# Designing a minibinder for an Hpt domain

The surface this binder covers is mostly helical, a stretch of leucines, tyrosines and small residues bordered by charged side chains and short loops. It belongs to an Hpt domain-containing protein from a Gammaproteobacteria bacterium. Nothing here was measured: all structures and effects on binding are computed.

Target: MTEFSGGDDPILRELLPGYLARREEELKMLDEALKNKDFSTLRTIGHNLFGSGGAYGLIRVSELGRQLEVAAQQADSEEIQSTIQQMREFLSNLSI

Starting binder: SEFEFYDDPDTAELREKLMKRFRAFEKKNREELKGLSRSEKLDLFLDDLEKNGYMKFESRFQRLFYKQMLNQ

The predicted pose of the binder on its target:
Amino acid sequence: MTEFSGGDDPILRELLPGYLARREEELKMLDEALKNKDFSTLRTIGHNLFGSGGAYGLIRVSELGRQLEVAAQQADSEEIQSTIQQMREFLSNLSI
Amino acid sequence: SEFEFYDDPDTAELREKLMKRFRAFEKKNREELKGLSRSEKLDLFLDDLEKNGYMKFESRFQRLFYKQMLNQ
Repeated sequence: MTEFSGGDDPILRELLPGYLARREEELKMLDEALKNKDFSTLRTIGHNLFGSGGAYGLIRVSELGRQLEVAAQQADSEEIQSTIQQMREFLSNLSI
Repeated sequence: SEFEFYDDPDTAELREKLMKRFRAFEKKNREELKGLSRSEKLDLFLDDLEKNGYMKFESRFQRLFYKQMLNQ
């Protein structure tokens, strides 16, 4: 069983539903932080998404996390908004 | 740093679960691991996870992140 059936990882499979649910809730925090121009919070969330996305094998979450972190460091509200929408779209396609 | 550990619940949960497996791996393989550094033991552990189908590292970044997370 070098490769998991259907691409599943037993360790990650157990944890992934909770991880994704927390990402759905986190979208609200991202929207609020951007509204308040709280770039420090956005940077921290982005950094955590980069790490945890990579750890959970969700490369797109990791990529969006890095993108968010960089945009927050630059106070680039348009890029932050775009990144949040890309995350929302990605999670919407997974939660079906 | 690239692999900075945060007190993030998602990372902590994964770390705790993997650490339990690492300790079991060390216990089962005590003689084979004797004299190896923690870094060397972790490399063997991560290889073992992948070889035995418990995990498939999608990227070298993911594998390095796991190694750093467990080397805390």

Each trial makes a substitution in the reference, the best binder so far.

## Trial 1: R21Y

Q: If I introduce R21Y in helix 1, does predicted binding go down?

A: No, it goes up. Both side chains rest against target I11, but an aromatic ring probably suits that hydrophobic partner better than charged arginine. Binder L49 also reaches target I11, while binder E58 comes near the like-charged target D9. R21Y joins the reference.

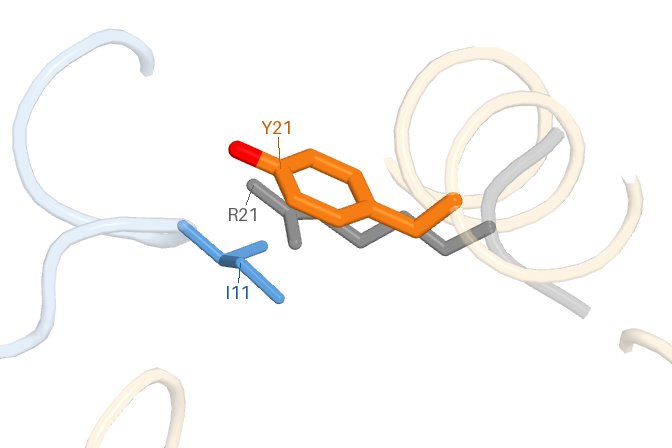
R21Y beside target I11, with the old side chain gray, the new one orange and target residues blue. In every panel, a dashed line is a polar contact in that particular model; a bond that most other predictions lack is treated as absent in the text.

## Trial 2: Y54W

Q: True or false: the loop substitution Y54W changes predicted binding very little.

A: True. Tryptophan keeps tyrosine's contact with target I11 and adds P10, while binder Q62 stops nestling against target A55. The larger ring brings no apparent net benefit, so Y54 stays.

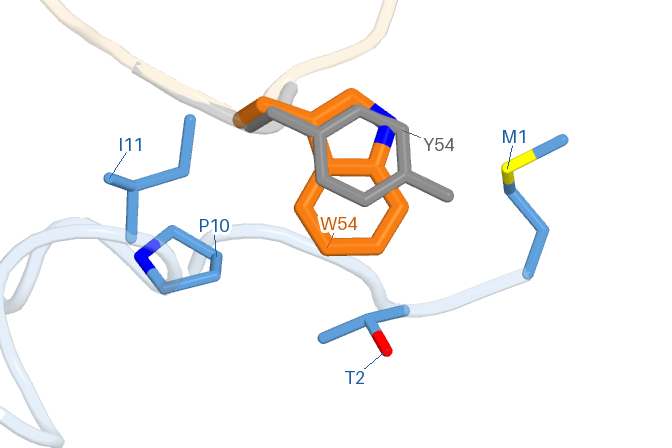
Y54W with target P10 and I11.

## Trial 3: D10W

Q: Would D10W in helix 1 be expected to raise or lower binding?

A: Lower it sharply. Aspartate forms salt bridges with target R22 and R23, touches Y19 and makes a backbone hydrogen bond to Y56. With bulky, uncharged tryptophan, the binder cannot be placed reliably. D10 stays.

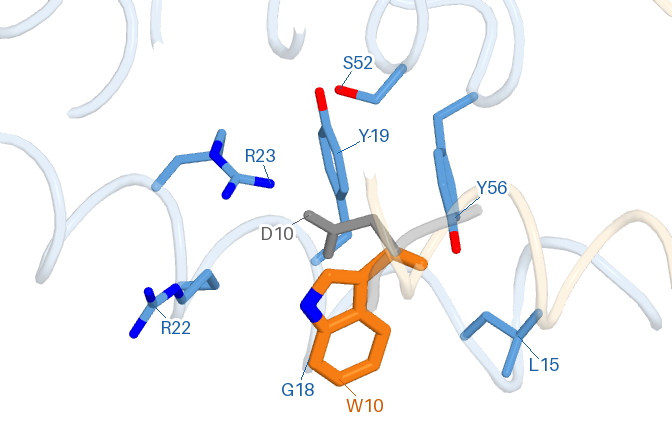
D10W among target Y19, R22, R23 and Y56.

## Trial 4: D10L

Q: If I put D10L at the same position, does predicted binding fall?

A: Yes, steeply, and again no dependable complex emerges. Leucine is much closer to aspartate in size, so the likelier problem with both replacements is the loss of the charge that pairs with the target's arginines. D10 stays.

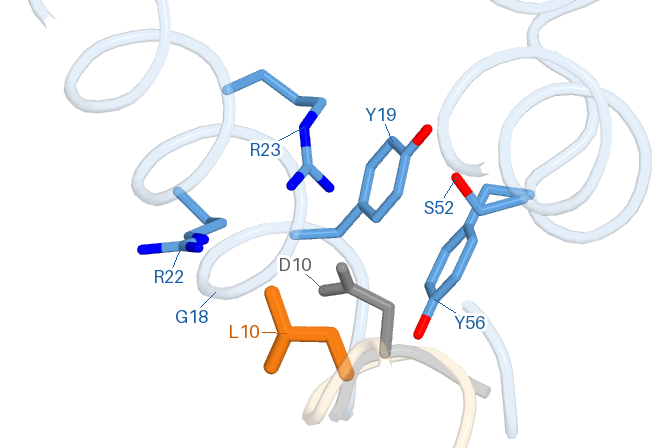
D10L near target Y19, R22, R23 and Y56.

## Trial 5: E58Q

Q: True or false: the loop substitution E58Q hardly alters predicted binding.

A: False; it improves. Glutamate sits near target D9, another acid. Glutamine keeps the length, probably relieves the repulsion and lies against target G57. Binder Y6 also gains contact with target N48. E58Q is carried forward.

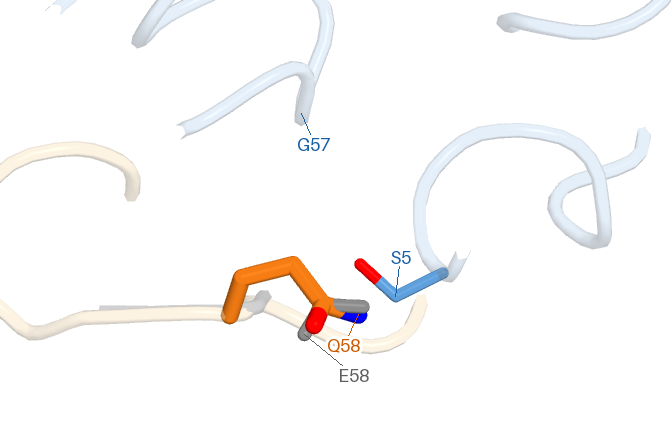
E58Q with target S5 and G57.

## Trial 6: M55L

Q: Should the loop substitution M55L raise or lower predicted binding?

A: Neither. Methionine touches target D9 and L12, whereas leucine touches I11 and L12, and binder Y54 gains a backbone hydrogen bond with target I11. Either hydrophobic side chain seems to serve, and M55 stays.

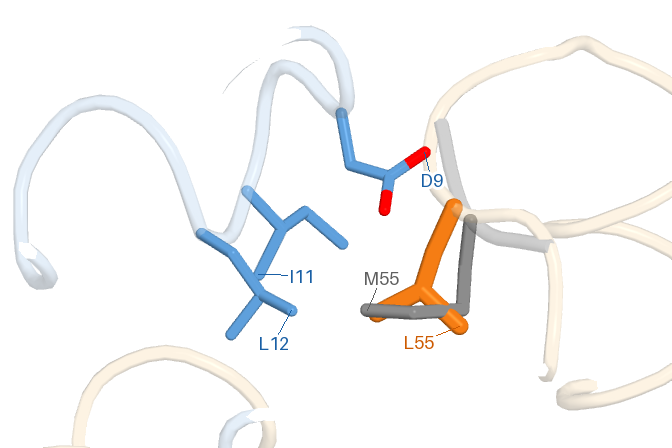
M55L beside target D9, I11 and L12.

## Trial 7: L14I

Q: If I introduce L14I in helix 1, does predicted binding go down?

A: Yes, it drops. Leucine nestles among target L15, A55 and Y56. Isoleucine keeps these and adds L12, although binder K17 no longer lies against target E14. The contacts offer little explanation; branching nearer the backbone may fit the site or the helix less well. L14 stays.

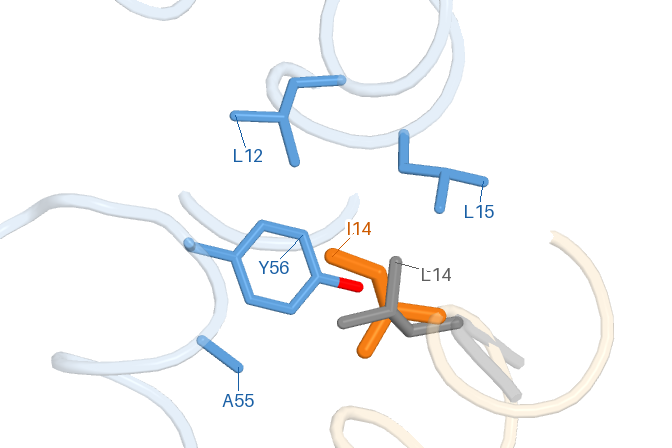
L14I among target L12, L15, A55 and Y56.

## Trial 8: Q58N

Q: True or false: against the reference, the loop substitution Q58N changes predicted binding very little.

A: False; it deteriorates. Where glutamine rests against target G57, the shorter asparagine hydrogen-bonds to that residue's backbone and to target S5. These new bonds do not explain the decline, though glutamine's reach may matter. Q58 stays.

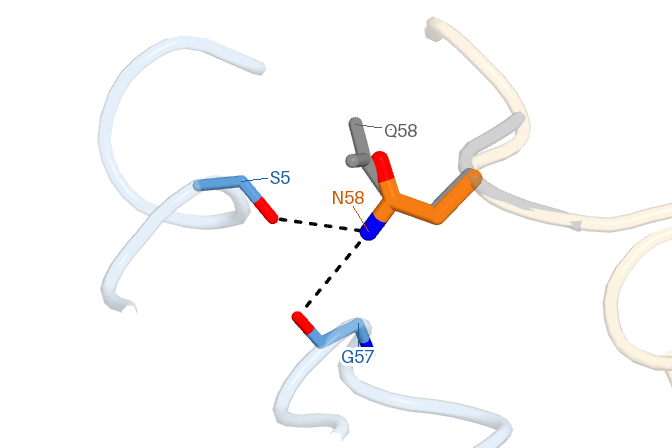
Q58N with target S5 and G57.

## Trial 9: Y6I

Q: Would the loop substitution Y6I be expected to raise or lower binding?

A: Lower it, most likely. Tyrosine spreads over target H47, N48 and G51, while isoleucine finds no lasting partner, and binder F65 loses target G51. The ring probably spans a surface that isoleucine cannot. Y6 stays.

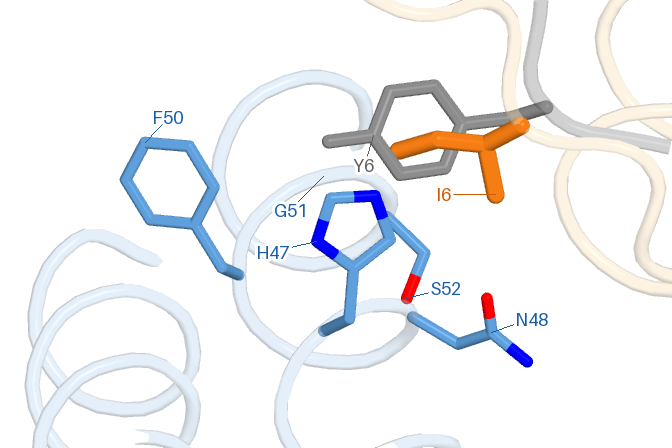
Y6I near target H47, N48 and G51.

## Trial 10: T11I

Q: If I introduce T11I in helix 1, does predicted binding fall?

A: No, it rises. Threonine only grazes target S52; the larger, nonpolar isoleucine settles against it, plausibly filling a gap. Binder F5 picks up target H47 as binder Y6 loses H47, N48 and G51, so those tyrosine contacts appear dispensable here. T11I joins the reference.

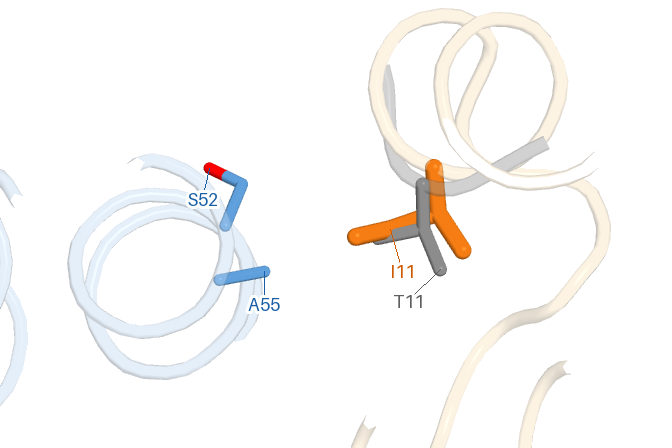
T11I beside target S52 and A55.

## Trial 11: M55L

Q: True or false: in the updated reference, M55L has little effect on predicted binding.

A: True. Methionine now touches target D9, I11 and L12, and leucine keeps only L12. Binder Y54 again gains a backbone hydrogen bond with target I11, perhaps compensating. M55 stays.

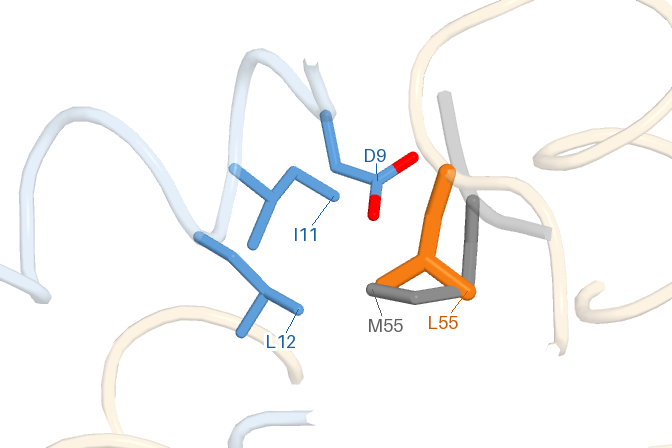
M55L with target D9, I11 and L12.

## Trial 12: I11S

Q: Should I11S in the binder's helix 1 raise or lower predicted binding?

A: Lower it. Small, polar serine cannot maintain isoleucine's contact with target S52, and binder F5 loses target H47. This suggests the position benefits from nonpolar bulk. Isoleucine stays.

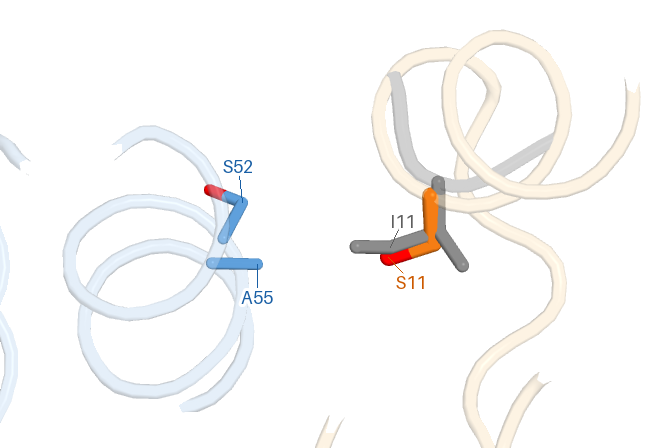
I11S near target S52 and A55.

## Trial 13: F65L

Q: If I introduce F65L in helix 3, does predicted binding go down?

A: No, it goes up. Leucine keeps phenylalanine's contacts with target G51 and A55 and adds G54. Binder F3 moves against target F50 and G51, and binder E4 makes a backbone hydrogen bond to target H47, which binder F5 leaves. The smaller side chain may allow closer seating on this glycine-rich helix. F65L is carried forward.

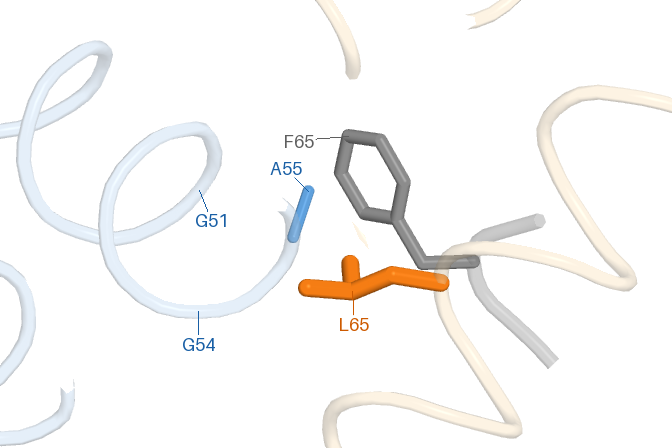
F65L with target G51, G54 and A55.

## Trial 14: I11N

Q: True or false: I11N in the binder's helix 1 barely changes predicted binding.

A: False; it deteriorates badly. Asparagine touches target S52 just as isoleucine does, but binder F3 loses target H47 and G51, and binder Y6 loses target T44. Burying an amide without a hydrogen-bond partner may be the cost. Isoleucine stays.

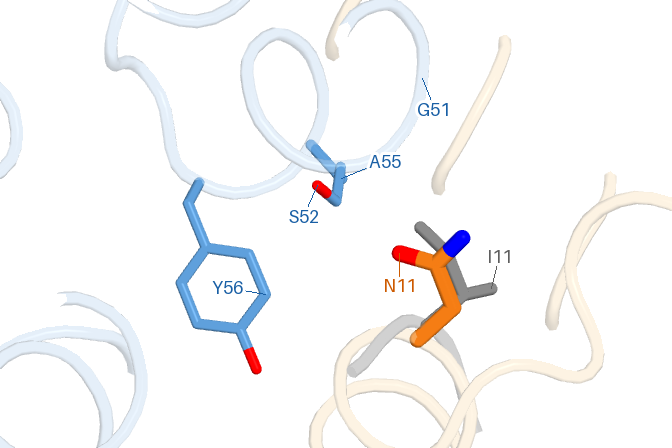
I11N among target G51, S52, A55 and Y56.

## Trial 15: L14Y

Q: Would L14Y in helix 1 be expected to raise or lower binding?

A: Lower it greatly. Tyrosine keeps leucine's contacts with target L12, L15, A55 and Y56, reaches I11 and hydrogen-bonds to D9. However, binder F3 loses target H47 and G51, and binder K17 loses its hydrogen bond to the backbone of target I11. The ring may wedge the surfaces apart. L14 stays.

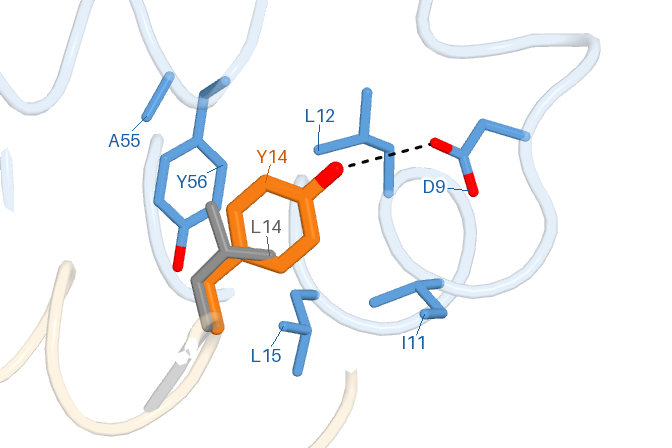
L14Y among target D9, I11, L12, L15, A55 and Y56.

## Trial 16: E13R

Q: If I introduce E13R in helix 1, does predicted binding fall?

A: No, it holds steady. Glutamate touches target L15 and forms a salt bridge with R22. Arginine gives up both and lies against R22 despite their like charges, which suggests the bridge contributes little. E13 stays.

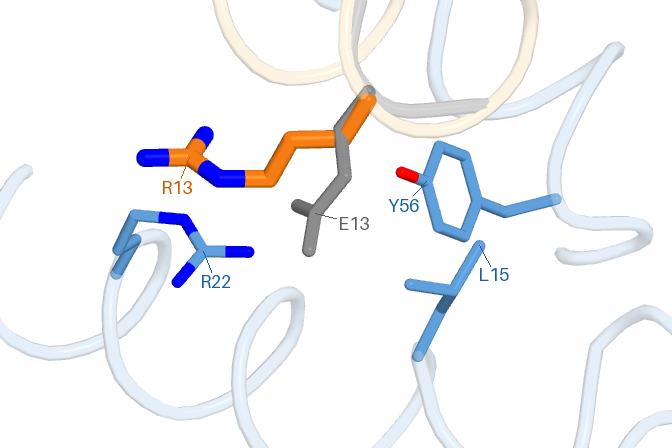
E13R near target L15 and R22.

## Trial 17: E13Q

Q: True or false: E13Q at the same position changes predicted binding very little.

A: True. Glutamine keeps the contact with target L15 and replaces the R22 salt bridge with a hydrogen bond, while binder L49 loses target I11. Charge seems unimportant here, and E13 stays.

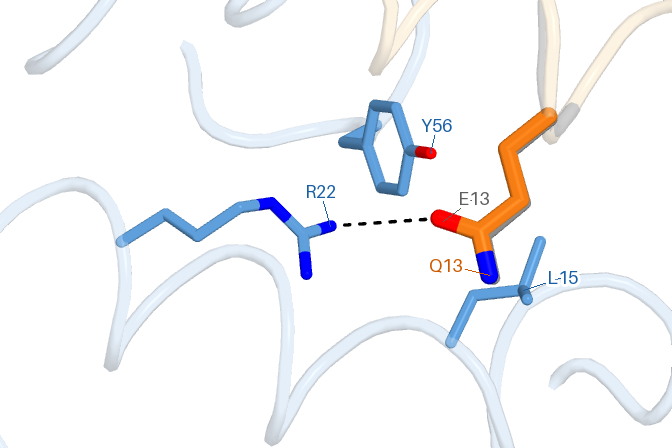
E13Q near target L15 and R22.

## The resulting design

The best design is R21Y+E58Q+T11I+F65L. It is predicted to bind far better than the starting binder, with a confidently modelled interface.

Final binder: SEFEFYDDPDIAELREKLMKYFRAFEKKNREELKGLSRSEKLDLFLDDLEKNGYMKFQSRFQRLLYKQMLNQ

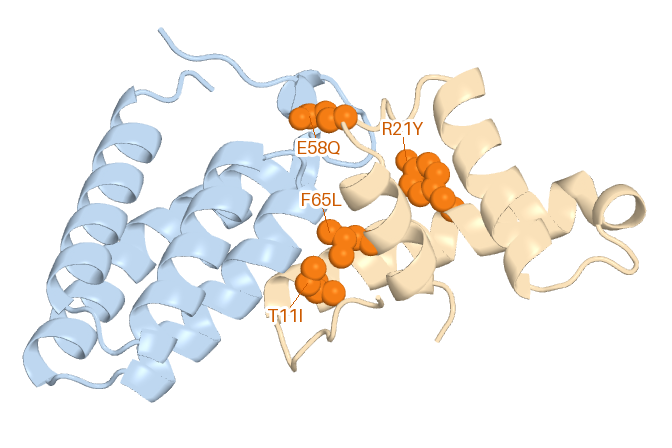
The whole final complex, with the target pale blue, the binder pale orange and side chains that differ from the start as orange spheres.

## What this target wants

The predictions favor an interface anchored by helix 1 of the binder. Position 10 wants aspartate facing target R22 and R23, position 11 wants nonpolar isoleucine against target S52, and position 14 wants leucine among target L12, L15, A55 and Y56.

Around this core, they favor tyrosine at binder position 21 against target I11, leucine at 65 over target G51, G54 and A55, and neutral glutamine at 58 near target G57. Tyrosine is preferred to isoleucine at 6. Binder positions 13, 54 and 55 tolerate the alternatives tried.

The predictions argue against hydrophobic replacements at binder position 10, polar side chains at 11, isoleucine or a bulky ring at 14, and an acid or a shortened amide at 58. Fit appears to matter more than added contacts, and a salt bridge can be either central or expendable.